# Shaping a minibinder for a fish BAG domain

The target, a BAG domain-containing protein from teleost fish: MAVWCNACSALLFAVIQGFLAKDLQAEALSKLDQRVKSAAEQFMKILEQMDSMSLPENFSDCRMKKKGLIKLVQDFLAQCDRIEAGISDHLAKIQSKNLALAD

The starting design, a 67-residue minibinder: MKALRKALREKAEEMAKKSPRLARLFNPMIDFYFEVVERFGEDSEQAREVFELLERIKELVGDLYSP

The predicted pose of the binder on its target:
């Protein structure tokens, strides 16, 4: 169960395999980066809303379910960070290569 | 509530076809919503907050898997 965002992972995998043209690779990675950033913002908002939710101490079952859900959301955020790092690395490689070719 | 529960489960099934992992977040959030409704009432602030979380997850799936 390692894959959590199939569309984001599939597009990144395709770009890494190099089946897209170089110009299209940069554009595709930029669009993927925007989608991942937007997803991360949504997960952060979910986490903020859950953290701010008031549950009395005598409702321990509800508090435990909330804690479990928070952990799941944190796992999604960690994956977003890894995908963004991968996108940033590949964009830098593509842009550096394009500058060399344009000379 | 029965109609809402059925609608949310059907949405979770559709979500699982696109992203099984996001459905694994959405399904326990549905369970949490109805537990909160049972304990605090459907008009409570807590129930409203969890319903907003369900809607946010649905929007996230739409954003990730639409053109």
């Amino acid at each position: 169960m390692a894959v959590w965002c199939n569309a984001c992972s599939a597009l990144l995998f395709a770009v890494i395999q190099g089946f897209l043209a170089k110009d299209l690779q940069a554009e595709a990675l930029s669009k993927l980066d925007q989608r991942v950033k937007s997803a991360a913002e949504q997960f952060m908002k979910i986490l903020e809303q859950m953290d701010s939710m008031s549950l009395p101490e005598n409702f321990s079952d509800c508090r435990m379910k909330k804690k479990g859900l928070i952990k799941l959301v944190q796992d999604f955020l960690a994956q977003c960070d890894r995908i963004e790092a991968g996108i940033s690395d590949h964009l830098a490689k593509i842009q550096s290569k394009n500058l060399a070719l344009a000379d | 509530m029965k109609a809402l529960r059925k609608a949310l489960r059907e949405k979770a099934e559709e979500m699982a076809k696109k992203s099984p992992r996001l459905a694994r977040l959405f399904n326990p959030m549905i369970d949490f919503y109805f537990e909160v409704v049972e304990r605090f009432g459907e008009d409570s602030e807590q129930a409203r907050e969890v319903f907003e979380l369900l809607e946010r997850i649905k929007e996230l799936v739409g954003d990730l898997y639409s053109p």

The site is a largely helical face of the target. Its nonpolar residues, including Phe43, Ile46, Met50, Leu69 and Phe76, lie among charged ones such as Arg35, Asp61 and Lys65. The binder covers it mainly with helices 2 and 3.

Nothing here is tested at the bench: all structures and binding effects are computed. Each variant is built on and compared with the parent sequence, the best design up to that point.

## 1. What do Arg21Val, Leu25Met and Leu64Phe do together?

The variant underperforms in silico. In the parent, binder Arg21 rests against target Trp4 and Phe76, binder Leu25 meets target Leu72, Val73 and Phe76, and the backbone of binder Leu64 hydrogen-bonds to target Arg35. The variant cannot be placed reliably, and no single replacement can be blamed.

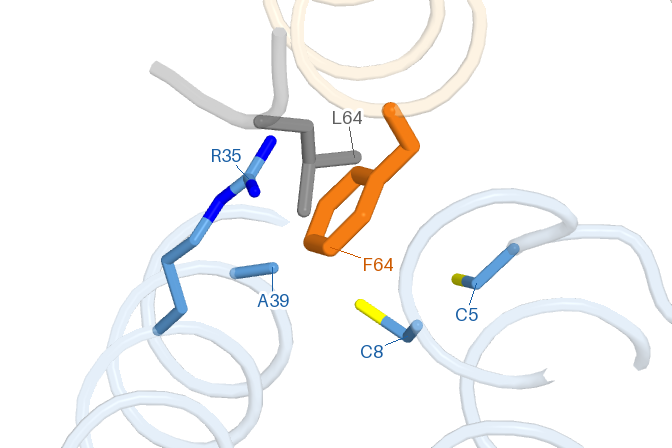
Leu64Phe near target Cys5, Cys8, Arg35 and Ala39, with the old side chain gray, the new one orange and target residues blue. These views use one predicted model apiece and draw its polar contacts as dashes; the text counts only contacts that most of the models share.

## 2. How does the charge reversal Glu49Lys fare?

It is predicted to weaken binding. Binder Glu49, in helix 3, lies against target Met53, whereas lysine finds no lasting partner. The binder's contacts with target Trp4 and Ala7 also disappear, so the effect may extend beyond this position.

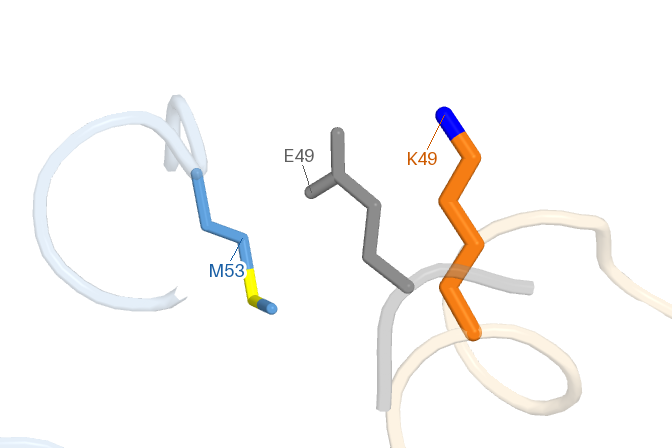
Glu49Lys beside target Met53.

## 3. What happens with Phe32Tyr?

This variant ranks lower. Binder Phe32, in helix 2, sits among target Met53, Cys62, Lys65, Lys66 and Leu69. Tyrosine keeps the ring but adds a hydroxyl, which may be hard to fit or satisfy there. The modelled pose becomes uncertain.

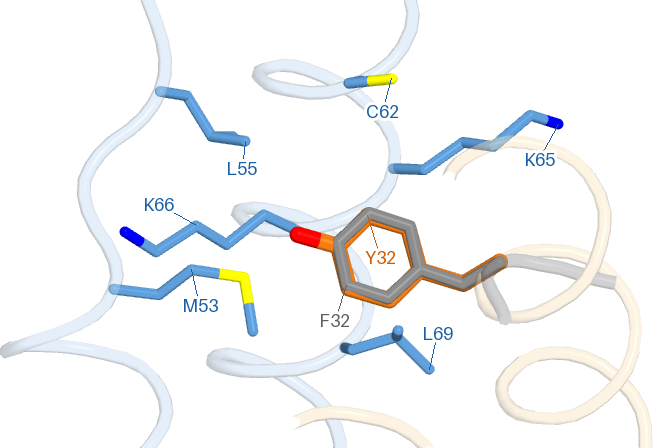
Phe32Tyr among target Met53, Leu55, Cys62, Lys65, Lys66 and Leu69.

## 4. What about Phe32Leu?

Leucine scores below the parent, with no dependable pose. It is nonpolar but smaller than phenylalanine and not flat, so it probably cannot span the pocket between target Met53 and Leu69 as the ring does.

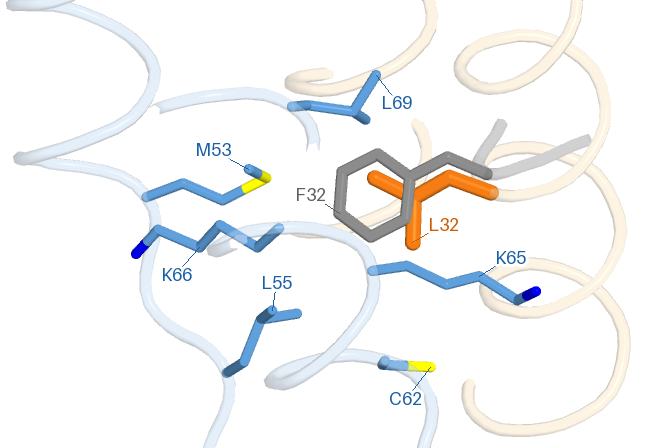
Phe32Leu with target Met53, Cys62, Lys65, Lys66 and Leu69.

## 5. Does Arg56Lys make a difference?

The replacement is predicted to be neutral. Binder Arg56, in helix 3, hydrogen-bonds to target Gln42 and Gln49 and lies along Ile46 and the like-charged Lys45. Lysine keeps only the Ile46 contact. Lost bonds may be offset by less charge crowding, or by new contacts from binder Asp63 to target Arg35 and binder Leu64 to target Trp4.

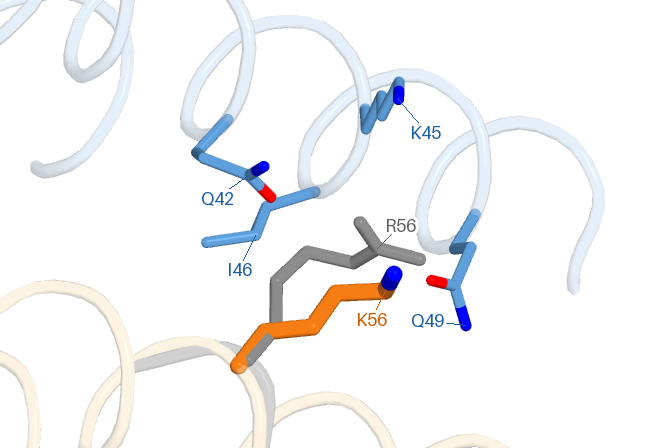
Arg56Lys facing target Gln42, Lys45, Ile46 and Gln49.

## 6. How does Phe32Val compare?

It ranks far lower, and its placement is unreliable. Valine is short, likely leaving much of the space between target Met53, Cys62 and Leu69 empty. Its branching near the backbone also suits helices poorly.

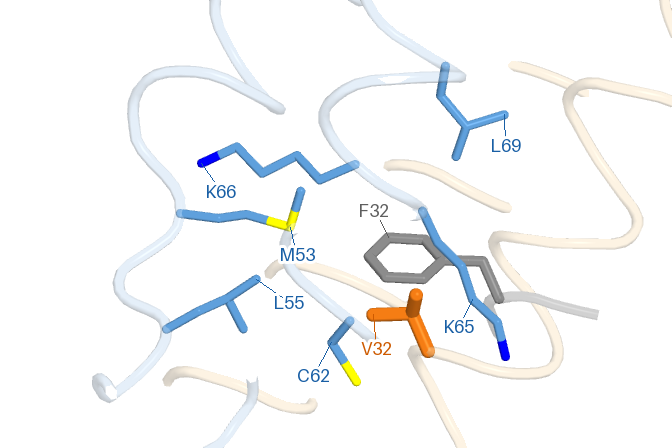
Phe32Val amid target Met53, Cys62, Lys65, Lys66 and Leu69.

## 7. What is the effect of Lys18Pro?

The variant is predicted to be strongly deleterious and has no trustworthy pose. Binder Lys18, in helix 1, only grazes target Asn6, too little to explain this. Proline lacks a backbone NH and may distort the binder's own fold.

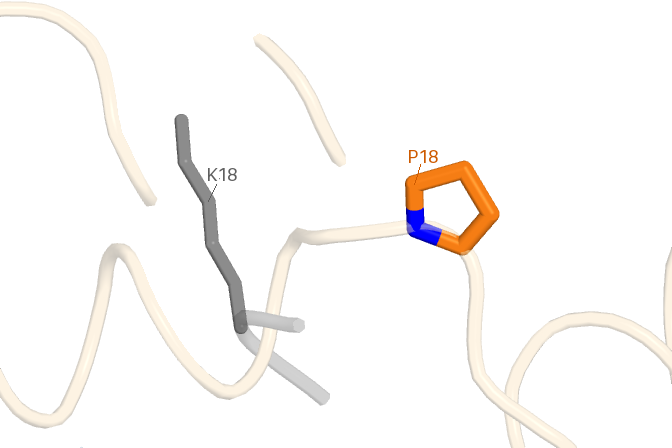
Lys18Pro, with the variant laid onto the parent's pose and no target residue near enough to draw.

## 8. What does Pro67Ala do?

It ranks level with the parent. Pro67, the binder's last residue, brushes target Arg35, while alanine makes no consistent contact. The backbone hydrogen bond from binder Ser66 to that arginine also goes, suggesting that the tail contributes little.

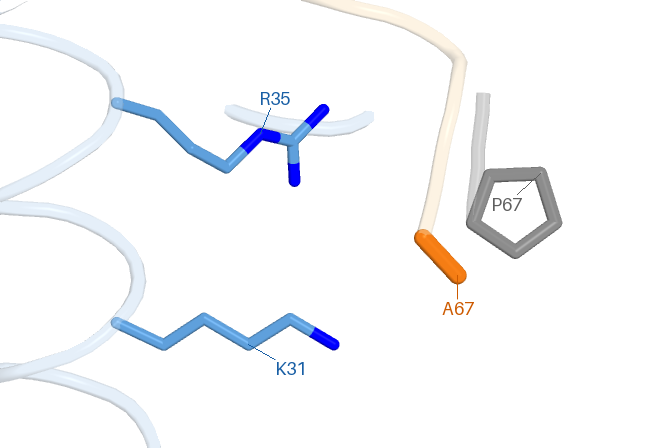
Pro67Ala near target Lys31 and Arg35.

## 9. How do Lys18Gln, Leu22Arg and Tyr65Ile combine?

Together they underperform in silico. Binder Leu22 nestles against target Phe43 and Phe76, but neither Arg22 nor Gln18 holds a contact. Binder Ile65 keeps the tyrosine's contact with target Ala7 and adds Trp4. The binder shifts, and its Arg21 leaves target Trp4 and Phe76. Putting a charge on an aromatic patch is a plausible cause, though it is not tested alone.

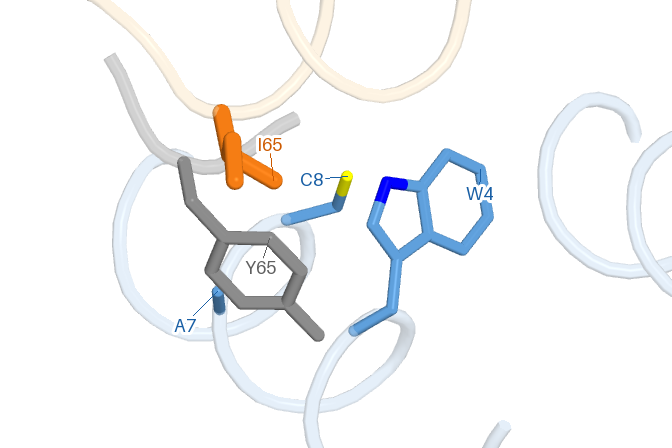
Tyr65Ile by target Trp4, Ala7 and Cys8, with the old binder laid onto the new pose.

## 10. What follows from Arg24Val, Leu25Met and Ile57Val?

The variant scores far below the parent and lacks a credible pose. Binder Arg24 and Ile57 only skim target Leu72 and Ile46, respectively, while binder Leu25 is well seated on target Leu72, Val73 and Phe76. Flexible methionine may fit less well, or the valines may weaken their helices; these effects cannot be separated.

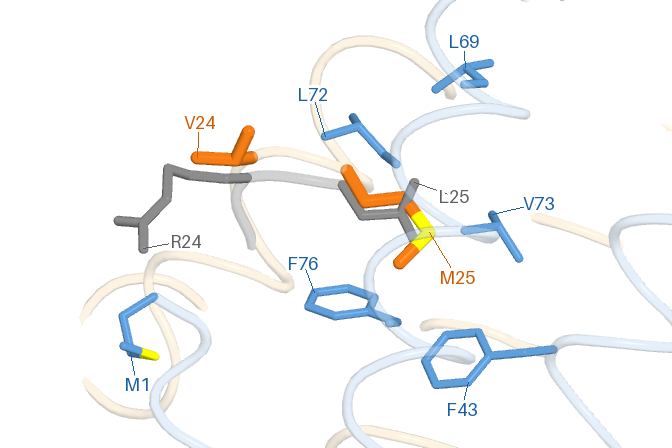
Leu25Met and Arg24Val near target Phe43, Leu69, Leu72, Val73 and Phe76.

## 11. How does the target respond to Phe32Arg?

Predicted binding is much weaker, and the pose is uncertain. Arginine would bring a positive charge into the ring's largely nonpolar pocket, beside target Lys65 and Lys66. Burial and repulsion probably both count against it.

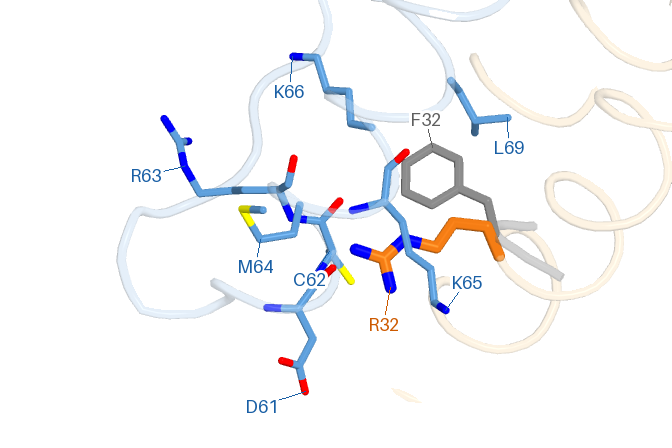
Phe32Arg near target Asp61, Cys62, Lys65, Lys66 and Leu69, with the variant laid onto the parent's pose.

## 12. Where do Leu25Gln, Glu49Lys and Ile57Val lead?

This combination ranks lower, without a reliable placement. Binder Gln25 would set a polar amide against target Leu72, Val73 and Phe76, and binder Val57 shortens a side chain near target Ile46. However, Glu49Lys already underperforms alone, so the cost of the other two is unclear.

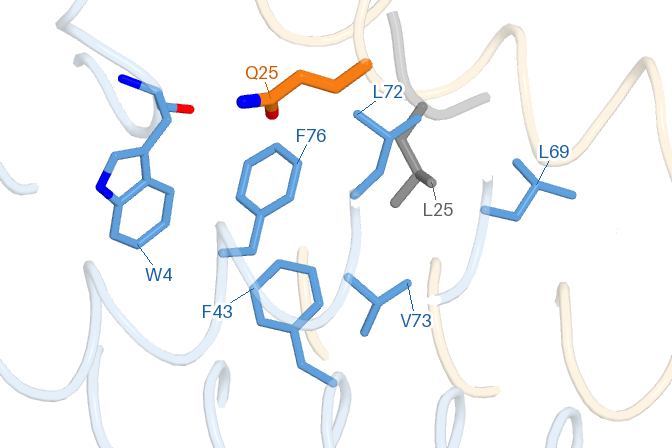
Leu25Gln near target Leu72, Val73 and Phe76, with the variant laid onto the parent's pose.

## 13. Does Pro67Ser change anything?

It scores about the same as the parent. As with alanine, the binder's tail lets go of target Arg35. Contacts appear elsewhere, including binder Phe32 with target Leu55 and binder Leu64 with target Trp4, without a net gain.

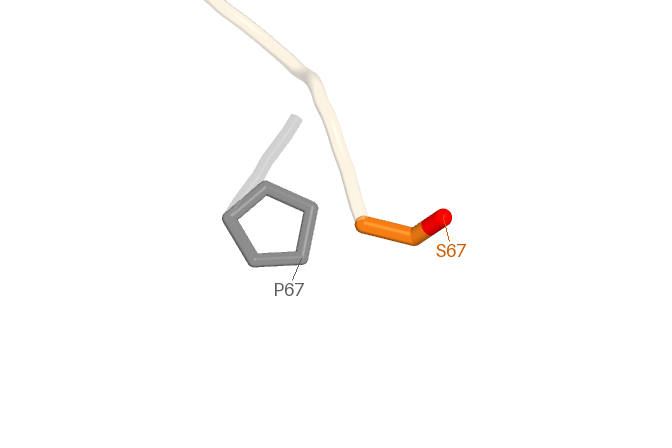
Pro67Ser, with the old binder laid onto the new pose and no target residue near enough to draw.

## 14. What comes of Pro28Lys?

The variant outperforms the parent by a wide margin in silico and becomes the new parent sequence. Binder Pro28 sits against target Leu69, whereas lysine only grazes Leu69 and Leu72, so direct contact hardly explains the gain. More likely, removing proline lets helix 2 adopt a more regular shape.

Binder Lys18 and Ser19 gain hydrogen bonds with target Asn6 and Trp4, respectively, and binder Leu22 reaches Trp4. The bond from binder Glu52 to target Gln49 is lost.

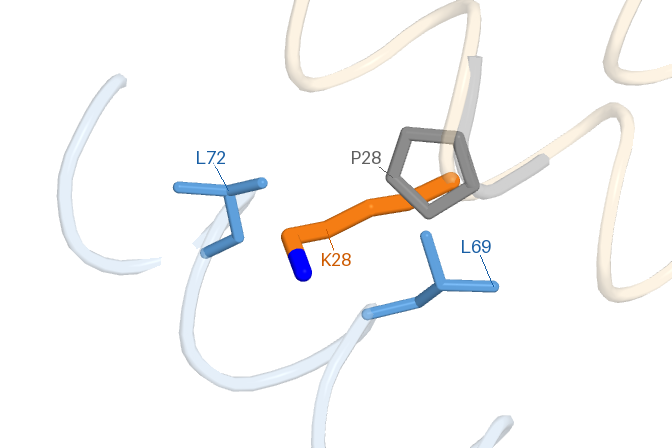
Pro28Lys beside target Leu69 and Leu72.

## 15. How do Phe32His, Glu35Lys and Val50Leu perform?

They are predicted to be strongly deleterious, leaving the pose in doubt. Histidine offers a smaller, more polar ring to the pocket of binder Phe32. Binder Glu35 lies against target Cys62 and Lys65, so lysine there could repel Lys65, despite the nearby target Asp61. Binder Leu50 adds bulk where valine meets target Met53. Any of these could contribute.

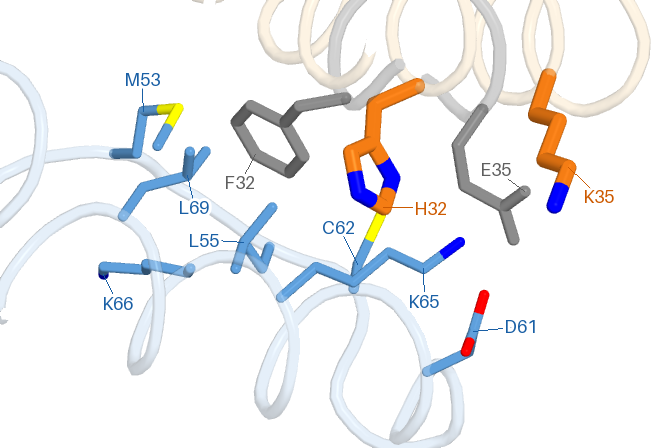
Phe32His and Glu35Lys among target Met53, Asp61, Cys62, Lys65 and Leu69.

## 16. What does Glu59Asn bring?

Predicted binding is essentially unchanged. Neither glutamate nor asparagine at this helix 3 position keeps contact with the target, which probably explains why the charge matters little.

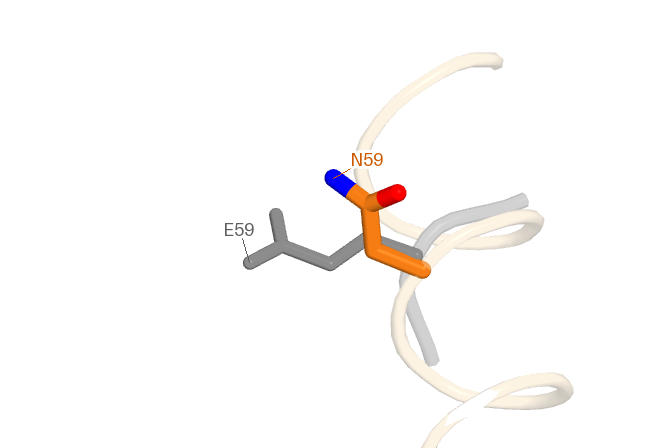
Glu59Asn, with no target residue near enough to draw.

## 17. What is the result of Gln46Pro?

The variant scores below the parent. Binder Gln46, in helix 3, lightly touches target Ser54 and Leu55. Proline presses closer to Leu55, but binder Phe32 loses its own contact with that residue. The rigid proline may disturb the helix or the neighbouring pocket.

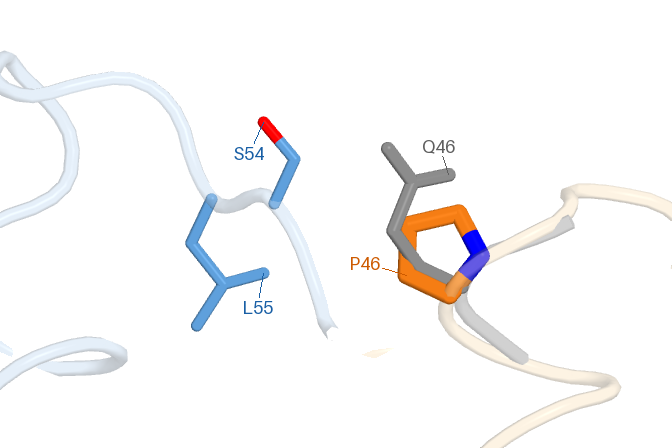
Gln46Pro next to target Ser54 and Leu55.

## 18. What is the net effect of Glu49Leu, Arg56Lys and Tyr65Leu?

The set is predicted to be neutral. Binder Leu49, like the glutamate, stays at the fringe near target Gln49. Binder Lys56 touches that glutamine but lacks arginine's hydrogen bonds. Binder Leu65 keeps target Cys5 while giving up Asn6 and Ala7. Elsewhere, binder Leu64 replaces binder Leu22 against target Phe43, so gains and losses may cancel.

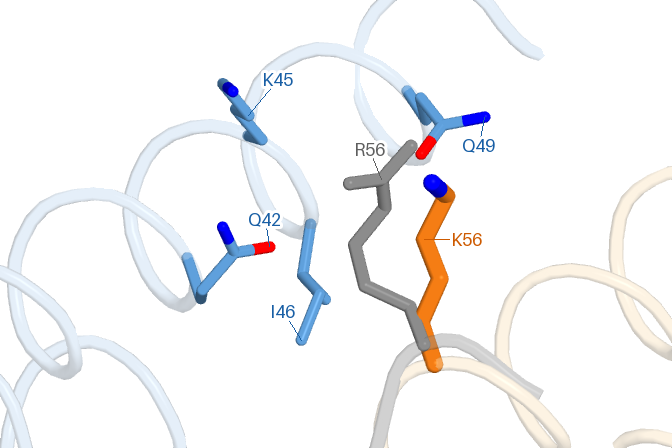
Arg56Lys with target Gln42, Lys45, Ile46 and Gln49.

## 19. What do Leu53Glu, Leu60Ile and Asp63Thr do as a set?

They are predicted to strengthen binding, and all three are carried forward. Binder Glu53 keeps the leucine's contacts with target Ile46 and Gln49 but loses Met50, which binder Phe32 now reaches. Binder Ile60 adds target Ala39 to Gln42 and Phe43, and binder Thr63 settles against target Arg35, which aspartate only brushed.

A closer fit along helix 3 may outweigh the loss of the hydrogen bonds at binder Lys18 and Ser19 and the salt bridge from binder Arg39 to target Asp61. No replacement can be credited individually.

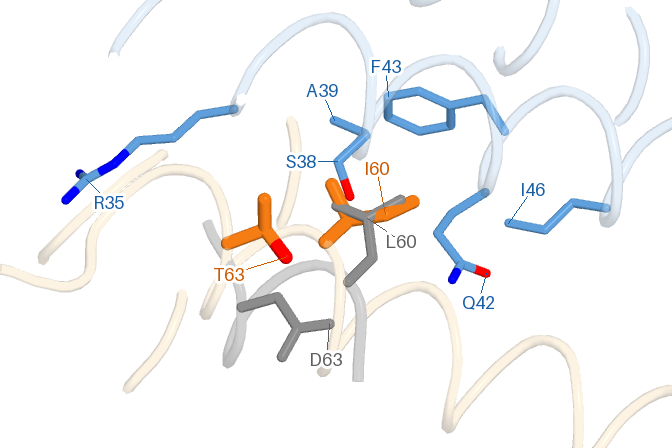
Leu60Ile and Asp63Thr against target Arg35, Ala39, Gln42 and Phe43.

## The best design and what the target wants

The best design carries Pro28Lys, Leu53Glu, Leu60Ile and Asp63Thr. It ranks far above the start, with a confidently predicted interface.

Its sequence is: MKALRKALREKAEEMAKKSPRLARLFNKMIDFYFEVVERFGEDSEQAREVFEELERIKEIVGTLYSP

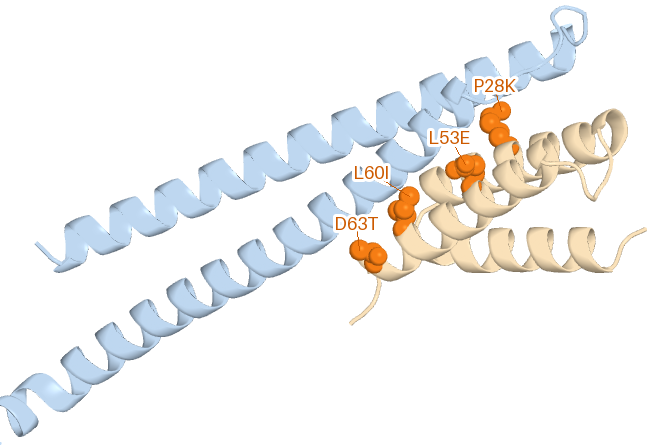
The whole final complex, with the target pale blue, the binder pale orange and side chains that differ from the start as orange spheres.

The predictions favor a nonpolar face on binder helix 2, anchored by Phe32 in the pocket around target Met50, Met53, Cys62 and Leu69. Smaller, hydroxyl-bearing and positively charged replacements all rank lower there. Binder Leu22 and Leu25 cover the patch around target Phe76 and appear worth keeping, though they are changed only in combinations. Binder Met29 and Phe40, never varied, meet target Leu69 and the Leu55–Phe59 loop, respectively, and binder Glu35 forms a salt bridge with target Lys65.

On binder helix 3, the predictions favor Glu53, Ile60 and Thr63 as a set, along the target helix from Arg35 to Gln49. Binder position 56 accepts arginine or lysine, and positions 59 and 67 tolerate the replacements tried.

The predictions argue against lysine at binder position 49 and against proline at helical positions 18, 28 and 46. Lysine in place of binder Pro28 is strongly favored despite touching little, which suggests that sound helices matter to this target alongside the side chains they present.